User: The target is a STAS domain-containing protein, and the binder is a nanobody.

Target sequence: MTTDPGFHYEIEKTQDDIKGRITTVTCHGRLTSEKASKFKEAIKPIIADGGKIIVDFADVSYLDSSGLGALVGVKVSALHKGLCTLDLINISDRIKDLLRLANLTKLFSS

Starting nanobody: EVQLVESGGGLVQAGGSLRLSCAASGSTLGILITRWYRQAPGKQRELVASIFASGRTYYVDSVKGRFTISRDNAENTLYLQMNSLKPEDTAVYYCWDLQDLDGLEQYWGQGTQVTVSS

Co-folded model of the target and the binder:
Amino acid sequence: MTTDPGFHYEIEKTQDDIKGRITTVTCHGRLTSEKASKFKEAIKPIIADGGKIIVDFADVSYLDSSGLGALVGVKVSALHKGLCTLDLINISDRIKDLLRLANLTKLFSS
Amino acid sequence: EVQLVESGGGLVQAGGSLRLSCAASGSTLGILITRWYRQAPGKQRELVASIFASGRTYYVDSVKGRFTISRDNAENTLYLQMNSLKPEDTAVYYCWDLQDLDGLEQYWGQGTQVTVSS
């Protein structure tokens, strides 16, 4: 049984006169296991609100298959919602490589 | 055009303090996220601290309790107060701002050198 208390995030919402609602989710640590599920649950209501979602991985060092699945899941959910975009920024070279190996680069390149 | 200009770096003894400034022009600083990064010789650039549009802050563990990031909206300026400086804090410090003008764009300053002597 593993626990990873290191993954956490901050959610900030702003209104832009031209862009509308922008929600920034700044992430820290390692996105794995049970934290992946918590991440999905945190993003779900933001997707329901619609608008522009920026997921910022500047301080995320690692993700496993659960974390990758969570990212794909929230991106697909945003696409299905309509009037909602989700951009992943500041990903490390390691995570870029993981996306490439999983053939997911185009999903996150909009 | 958006420009970020850092100042306030210099040579200081261990245990000392410095205050860095980053003056912005061409756009309002901190509409989304604004940060300080640093790059020590031979190392990759690393995050130091973030300040969000709300005013909420984040610090990496190595500087928590010693550094304070802040923003003066009237002067369009970001600050980093660095206390209890250590030799391992020696680096070029860069300010960074995230803008969504015509797509998401990141802007960097030219950097300011901080050297902490023992």
């Amino acid at each position: 049984m593993t626990t990873d208390p290191g993954f956490h995030y901050e959610i900030e919402k702003t209104q832009d006169d031209i862009k509308g609602r922008i929600t920034t989710v700044t992430c820290h640590g390692r996105l794995t296991s049970e934290k992946a599920s918590k991440f999905k649950e945190a993003i779900k209501p933001i997707i329901a609100d619609g608008g522009k979602i920026i997921v910022d991985f500047a301080d995320v060092s690692y993700l496993d298959s659960s974390g990758l699945g969570a990212l794909v899941g929230v991106k697909v959910s945003a696409l299905h919602k309509g009037l909602c975009t989700l951009d992943l920024i500041n990903i490390s070279d390691r995570i870029k490589d993981l996306l490439r190996l999983a053939n997911l680069t185009k999903l996150f390149s909009s | 055009e958006v420009q970020l200009v850092e100042s306030g770096g210099g040579l200081v003894q261990a245990g000392g303090s410095l205050r860095l400034s980053c003056a912005a022009s061409g756009s309002t600083l901190g509409i989304l996220i604004t940060r300080w990064y640093r790059q020590a010789p031979g190392k990759q650039r690393e995050l130091v601290a973030s300040i969000f549009a709300s005013g909420r802050t984040y610090y990496v563990d190595s500087v928590k309790g010693r550094f304070t990031i802040s923003r003066d909206n009237a002067e369009n300026t970001l600050y980093l107060q660095m206390n209890s400086l250590k030799p391992e804090d020696t680096a070029v410090y860069y300010c960074w701002d995230l803008q969504d003008l015509d797509g998401l764009e990141q802007y960097w300053g030219q950097g300011t050198q901080v050297t902490v002597s023992s």

How does this design sit?

Advisor: All structures and outcomes here come from a prediction model, so real binding may differ. Numbering runs sequentially along each chain, without an antibody scheme.

The nanobody lies mainly across the target's strands. In CDR1, Leu32 and Ile33 rest on target Ile22 and Thr24, while Arg35 forms a salt bridge with target Asp56. In CDR2, Phe52, Ser54 and Arg56 gather around target Glu12, and Tyr58 hydrogen-bonds to target His28 and Asp59. In CDR3, Leu98 and Leu104 cover target Ile89, Ile54 and Asp87, and Asp100 pairs with target Lys52.

User: What does the swap L101E in CDR3 do?

Advisor: It ranks about level with the starting design, which remains the baseline. Leucine and glutamate both only graze target Lys19. Opposite charges could attract, but no salt bridge appears, perhaps because this position is too peripheral.

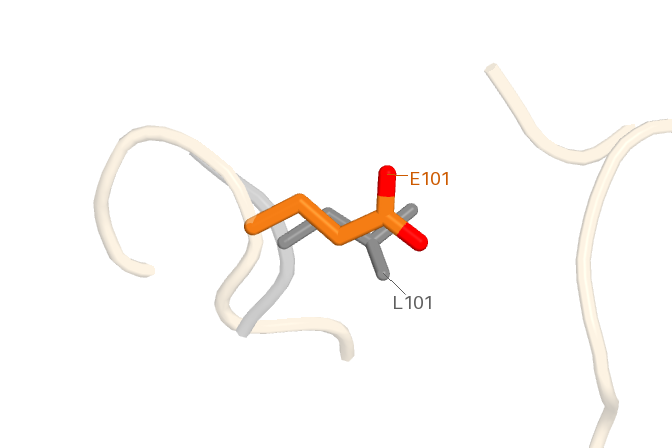
L101E, with the old side chain gray and the new one orange; target residues, blue in these close-ups, are too distant to appear here. Dashes in these pictures mark polar contacts in a single prediction; some don't hold up in repeat predictions, and the text doesn't count them.

User: And R56M in CDR2?

Advisor: The variant underperforms in silico. Arg56 lies against target Glu12 and forms a salt bridge with it, whereas the methionine variant has no reliable placement. Methionine is long but uncharged, so this acidic patch probably favors a positive partner.

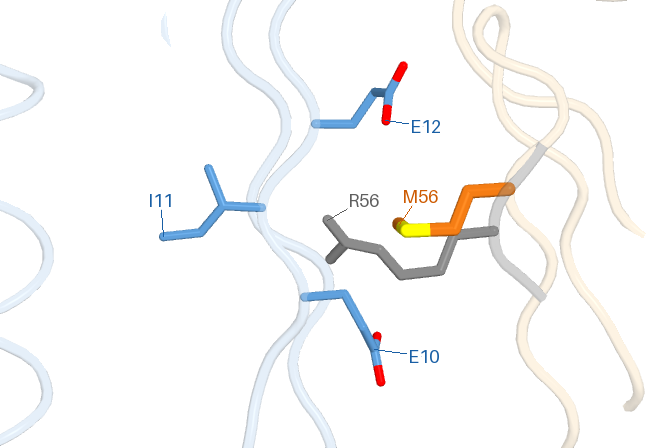
R56M beside target Glu10, Ile11 and Glu12.

User: How about I33K in CDR1?

Advisor: The calculation has no real preference, so Ile33 stays. Isoleucine touches target Thr24. Lysine keeps that contact and adds a hydrogen bond to target Thr26 and a salt bridge with target Asp56. The cost of pulling a charge out of water may cancel those gains.

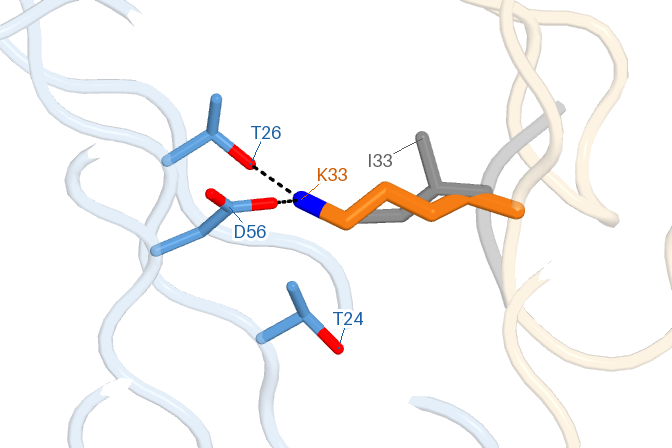
I33K with target Thr24, Thr26 and Asp56.

User: What happens with F52L in CDR2?

Advisor: It is predicted to improve binding greatly and becomes the baseline. Phenylalanine sits on target Glu12 and Thr26, and leucine reaches target Glu10 as well. The backbones of binder Ala53 and Ser54 now hydrogen-bond to target Glu12, and binder Ile33 meets target Asp56.

Some contacts go: binder Leu32 eases off target Ile22, Arg56 stops packing on target Glu12, and Tyr58 loses its hydrogen bond to target His28. The smaller side chain plausibly lets CDR2 settle more snugly against the strand.

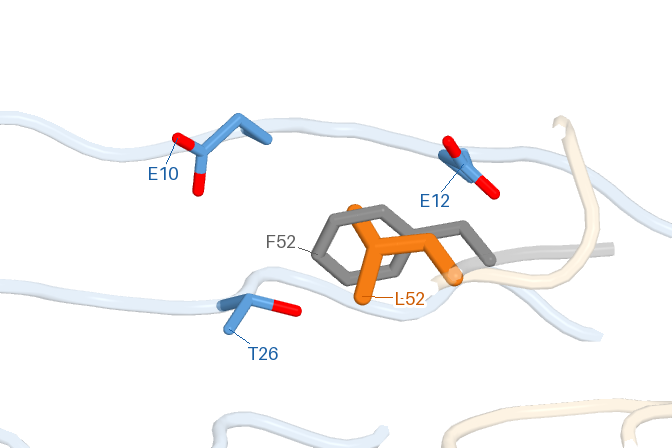
F52L with target Glu10, Glu12 and Thr26.

User: What about Q106L in CDR3?

Advisor: The calculation strongly disfavors it. Gln106 hydrogen-bonds to Asn90 in a target loop. Leucine has no polar group to do that, which may be why the model cannot place this variant with confidence.

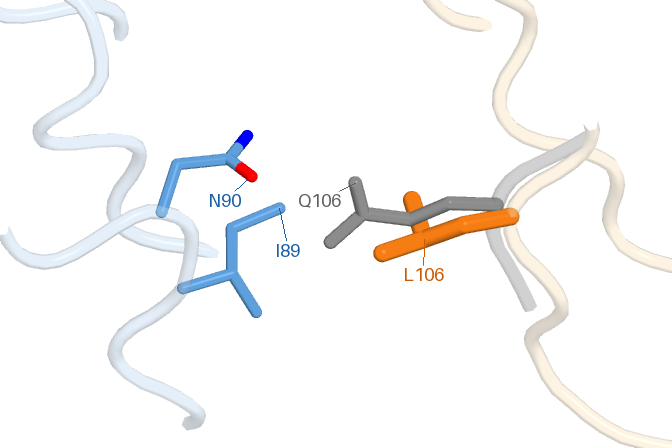
Q106L laid onto the earlier pose, near target Ile89 and Asn90.

User: How does R35W in CDR1 fare?

Advisor: It ranks far lower. Arg35 makes the salt bridge with target Asp56, and with tryptophan the docking becomes uncertain. A bulky, neutral ring is probably a poor partner for that carboxylate.

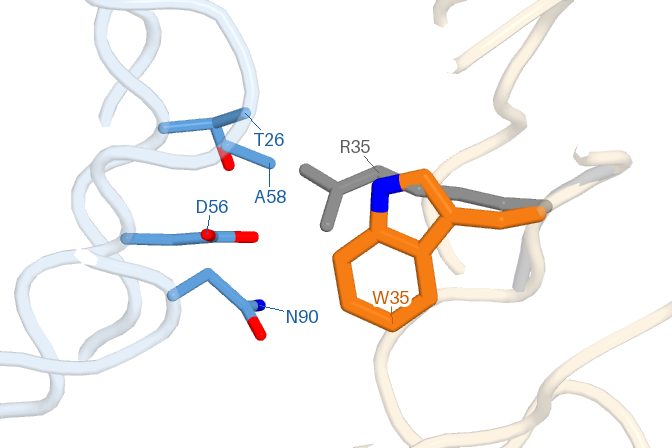
R35W overlaid on the earlier pose, with target Thr26, Asp56, Ala58 and Asn90.

User: And L32T, also in CDR1?

Advisor: This swap is predicted to diminish binding sharply. Leu32 only brushes target Thr14, Ile22, Thr24 and Ile54, yet threonine leaves no dependable pose. Such light contacts hardly explain the drop, though leucine may also support the loop's shape.

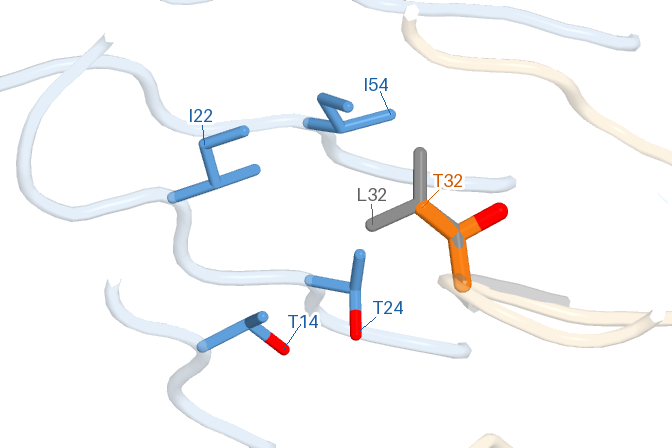
L32T set onto the earlier pose, among target Thr14, Ile22, Thr24 and Ile54.

User: What does L101F do in CDR3?

Advisor: It ranks below the baseline. Both residues hydrogen-bond to target Lys19 through their backbone, so the ring adds no new interaction. The contacts don't explain the decline.

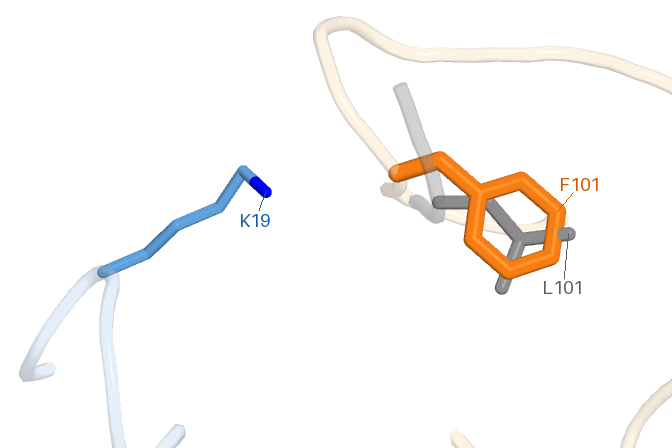
L101F beside target Lys19.

User: How about L98T in the same loop?

Advisor: It underperforms badly in silico. Leu98 nestles against target Ile54 and Ile89, while the threonine variant has no convincing fit. Shorter and partly polar, threonine likely covers this hydrophobic patch poorly.

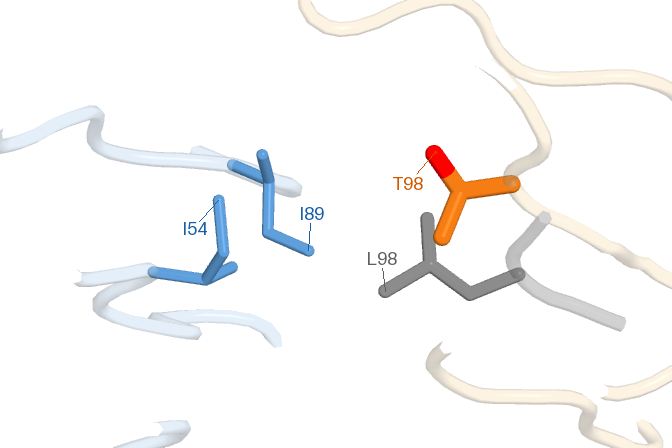
L98T with target Ile54 and Ile89.

User: What comes of I33R in CDR1?

Advisor: It is heavily disfavored by the calculation. Ile33 rests on target Thr24 and Asp56, and arginine makes the pose unreliable. Lysine is tolerated in the starting design, so charge alone is an unlikely cause. Arginine's broader head may not fit, though the baseline also differs between these comparisons.

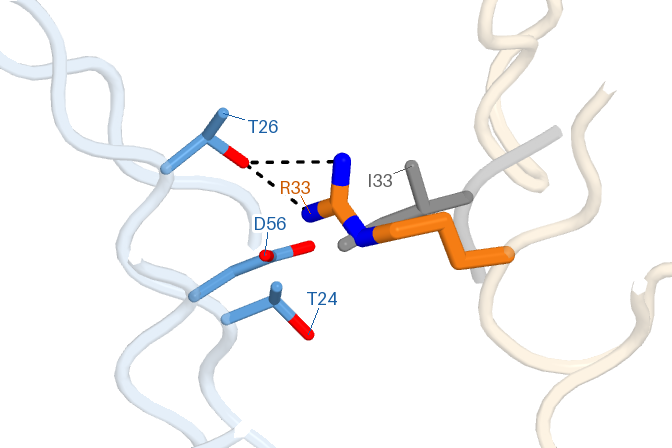
I33R with target Thr24, Thr26 and Asp56.

User: And L104D in CDR3?

Advisor: The swap is predicted to impair binding severely. Leu104 lies on target Ile54 and Asp87, and with aspartate no trustworthy complex emerges. It presumably removes hydrophobic cover while bringing two negative charges together.

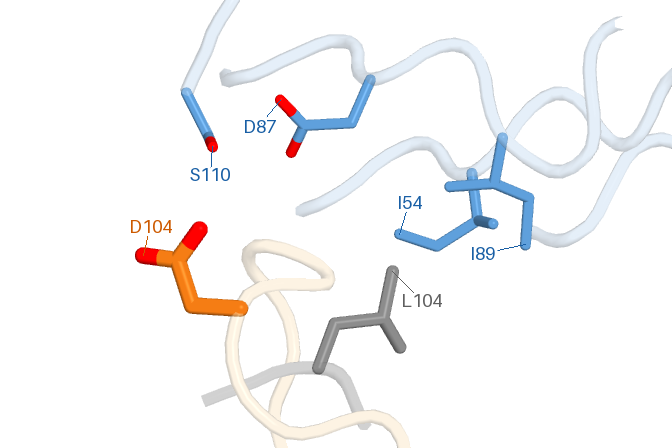
L104D near target Ile54, Asp87, Ile89 and Ser110.

User: What about I31P in CDR1?

Advisor: This variant ranks far lower. Ile31 scarcely reaches target Thr14, yet proline leaves the binding mode unresolved. Proline restricts the backbone and lacks an amide hydrogen, so it may distort the loop that carries binder Leu32 and Ile33.

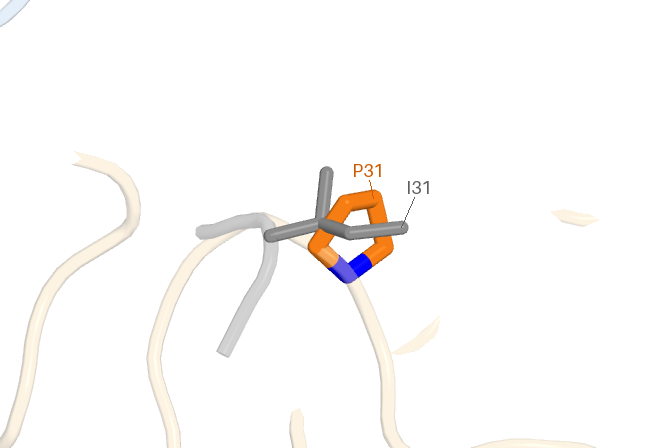
I31P, with no target residue near enough to draw.

User: How does D100W in CDR3 fare?

Advisor: It outperforms the baseline in silico and replaces it. Asp100 touches target Lys19 and forms a salt bridge with target Lys52. Tryptophan gives up that bridge but touches both lysines and adds target Ile22 and Ile54. Binder Leu32 also regains target Ile22, while binder Leu101 loses its backbone hydrogen bond to target Lys19. Covering the isoleucines and the lysines' hydrocarbon stems seems worth more than the charge pair.

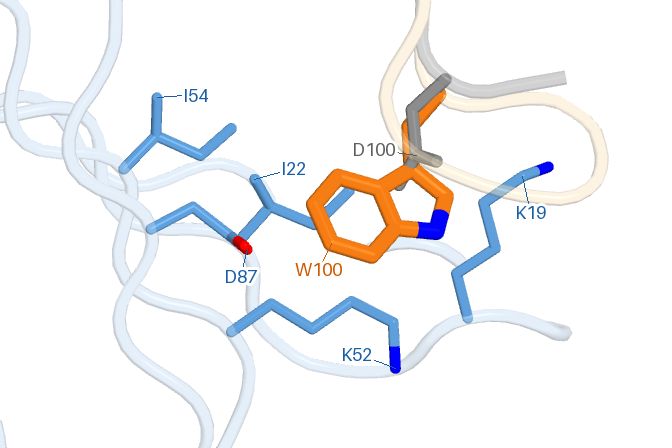
D100W among target Lys19, Ile22, Lys52, Ile54 and Asp87.

User: What does L104M do in that loop?

Advisor: The calculation disfavors it. Methionine keeps leucine's contacts with target Ile54 and Asp87 and extends to target Ile89, so lost contacts are not the explanation. Leucine's more compact, less flexible shape may suit the spot better.

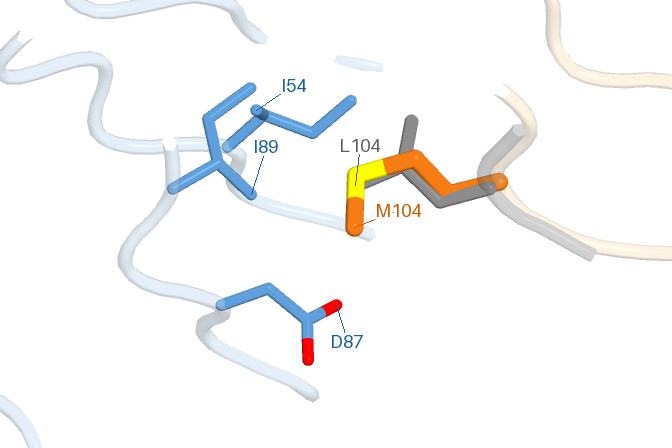
L104M with target Ile54, Asp87 and Ile89.

User: And R35Q in CDR1?

Advisor: Predicted binding is greatly diminished. Glutamine is polar but cannot reproduce arginine's salt bridge with target Asp56, and the model finds no secure pose. Together with the tryptophan result, this suggests that arginine's charge and reach matter.

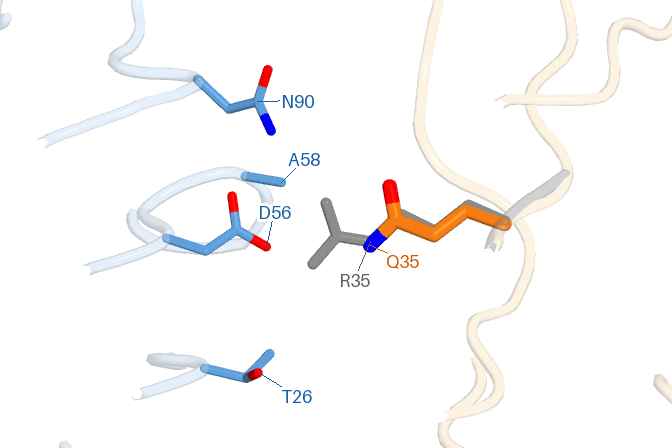
R35Q superimposed on the earlier pose, with target Thr26, Asp56, Ala58 and Asn90.

User: How about L32G in the same loop?

Advisor: It underperforms by a wide margin in silico. In this baseline, Leu32 presses on target Ile22 and Thr24. Glycine removes the side chain and may loosen the loop, either of which could account for the uncertain docking.

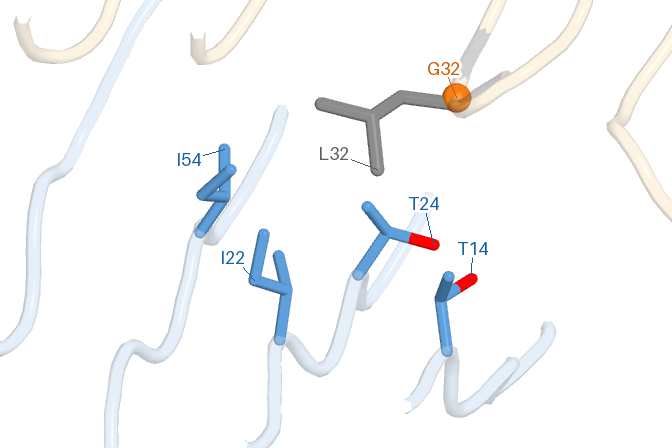
L32G placed on the earlier pose, near target Thr14, Ile22, Thr24 and Ile54.

User: What happens with L52I in CDR2?

Advisor: The variant ranks far lower. Leu52 fits against target Glu10, Glu12 and Thr26, but its isomer yields no reliable arrangement. Isoleucine branches closer to the backbone, so shape appears to count here, beyond size or hydrophobicity.

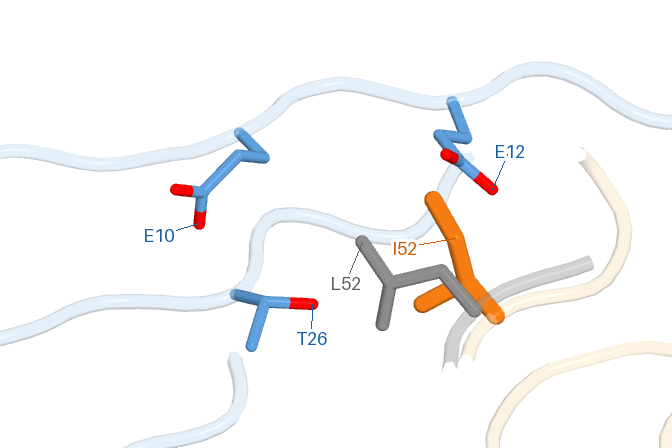
L52I with target Glu10, Glu12 and Thr26.

User: What about W100Y in CDR3?

Advisor: It is predicted to boost binding and becomes the baseline. Tyrosine touches the same target residues as tryptophan: Lys19, Ile22, Lys52 and Ile54. The contacts alone don't account for the gain, though a smaller ring may fit more comfortably between them.

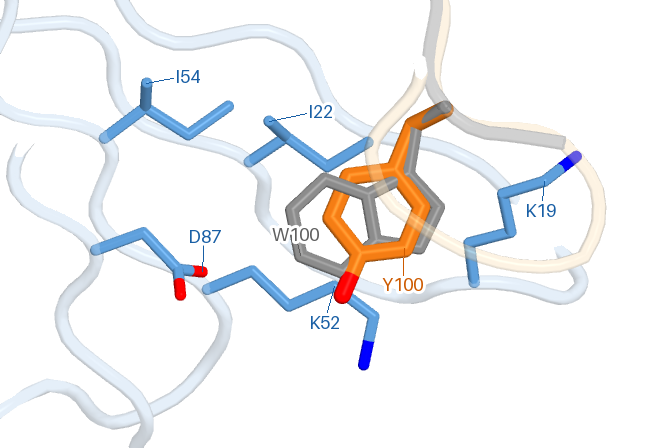
W100Y among target Lys19, Ile22, Lys52, Ile54 and Asp87.

User: And L32N in CDR1?

Advisor: It is strongly disfavored by the calculation. Leucine's packing on target Ile22 and Thr24 gives way to a poorly defined complex. Asparagine is close in size but polar, so this result, like those for threonine and glycine, points to a need for hydrophobic bulk.

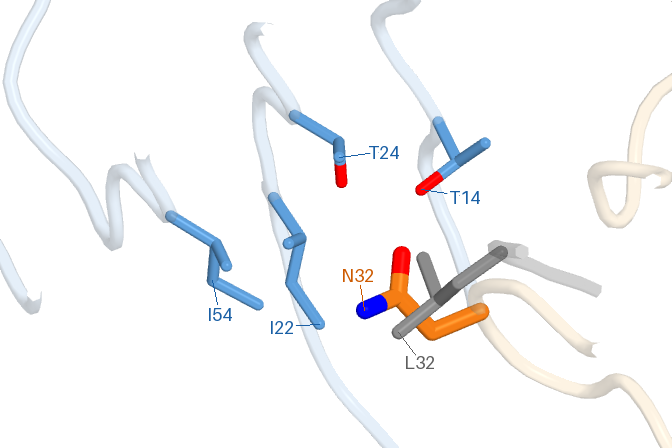
L32N near target Thr14, Ile22, Thr24 and Ile54.

User: Which design comes out best overall?

Advisor: The one carrying F52L and D100Y, the latter reached by way of tryptophan. It ranks far above the start, and its interface is predicted with confidence.

Final nanobody: EVQLVESGGGLVQAGGSLRLSCAASGSTLGILITRWYRQAPGKQRELVASILASGRTYYVDSVKGRFTISRDNAENTLYLQMNSLKPEDTAVYYCWDLQYLDGLEQYWGQGTQVTVSS

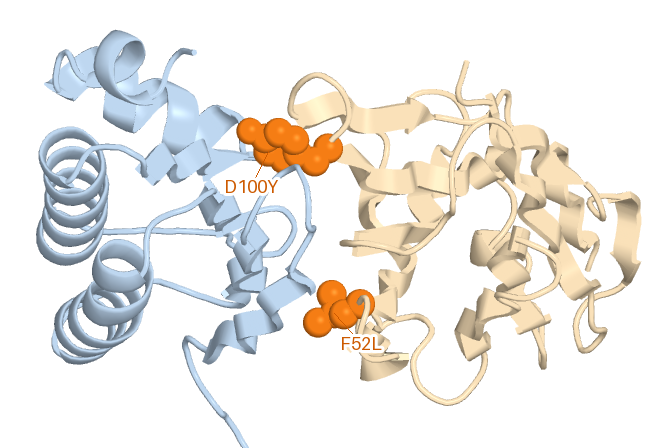
The final complex, with the target pale blue, the binder pale orange and the side chains that differ from the start as orange spheres.

User: So what does this target want from a binder?

Advisor: The predictions favor hydrophobic cover over the target's Ile22, Ile54 and Ile89. That means leucines at binder positions 32, 98 and 104, and an aromatic ring at 100, with tyrosine ahead of tryptophan. At binder position 52, leucine is preferred to both phenylalanine and isoleucine, with the neighboring backbone hydrogen-bonding to target Glu12.

They also favor specific polar partners: binder Arg35 for target Asp56, binder Gln106 for target Asn90, and binder Arg56 for the acidic strand, where it pairs with target Glu10 in the final design.

On the binder, the calculations argue against small or polar replacements for those leucines, neutral replacements for the two arginines, proline at 31, arginine at 33, phenylalanine at 101 and methionine at 104. Extra contacts alone are a poor guide, and the predicted gains appear to come from side chains whose shape suits the surface.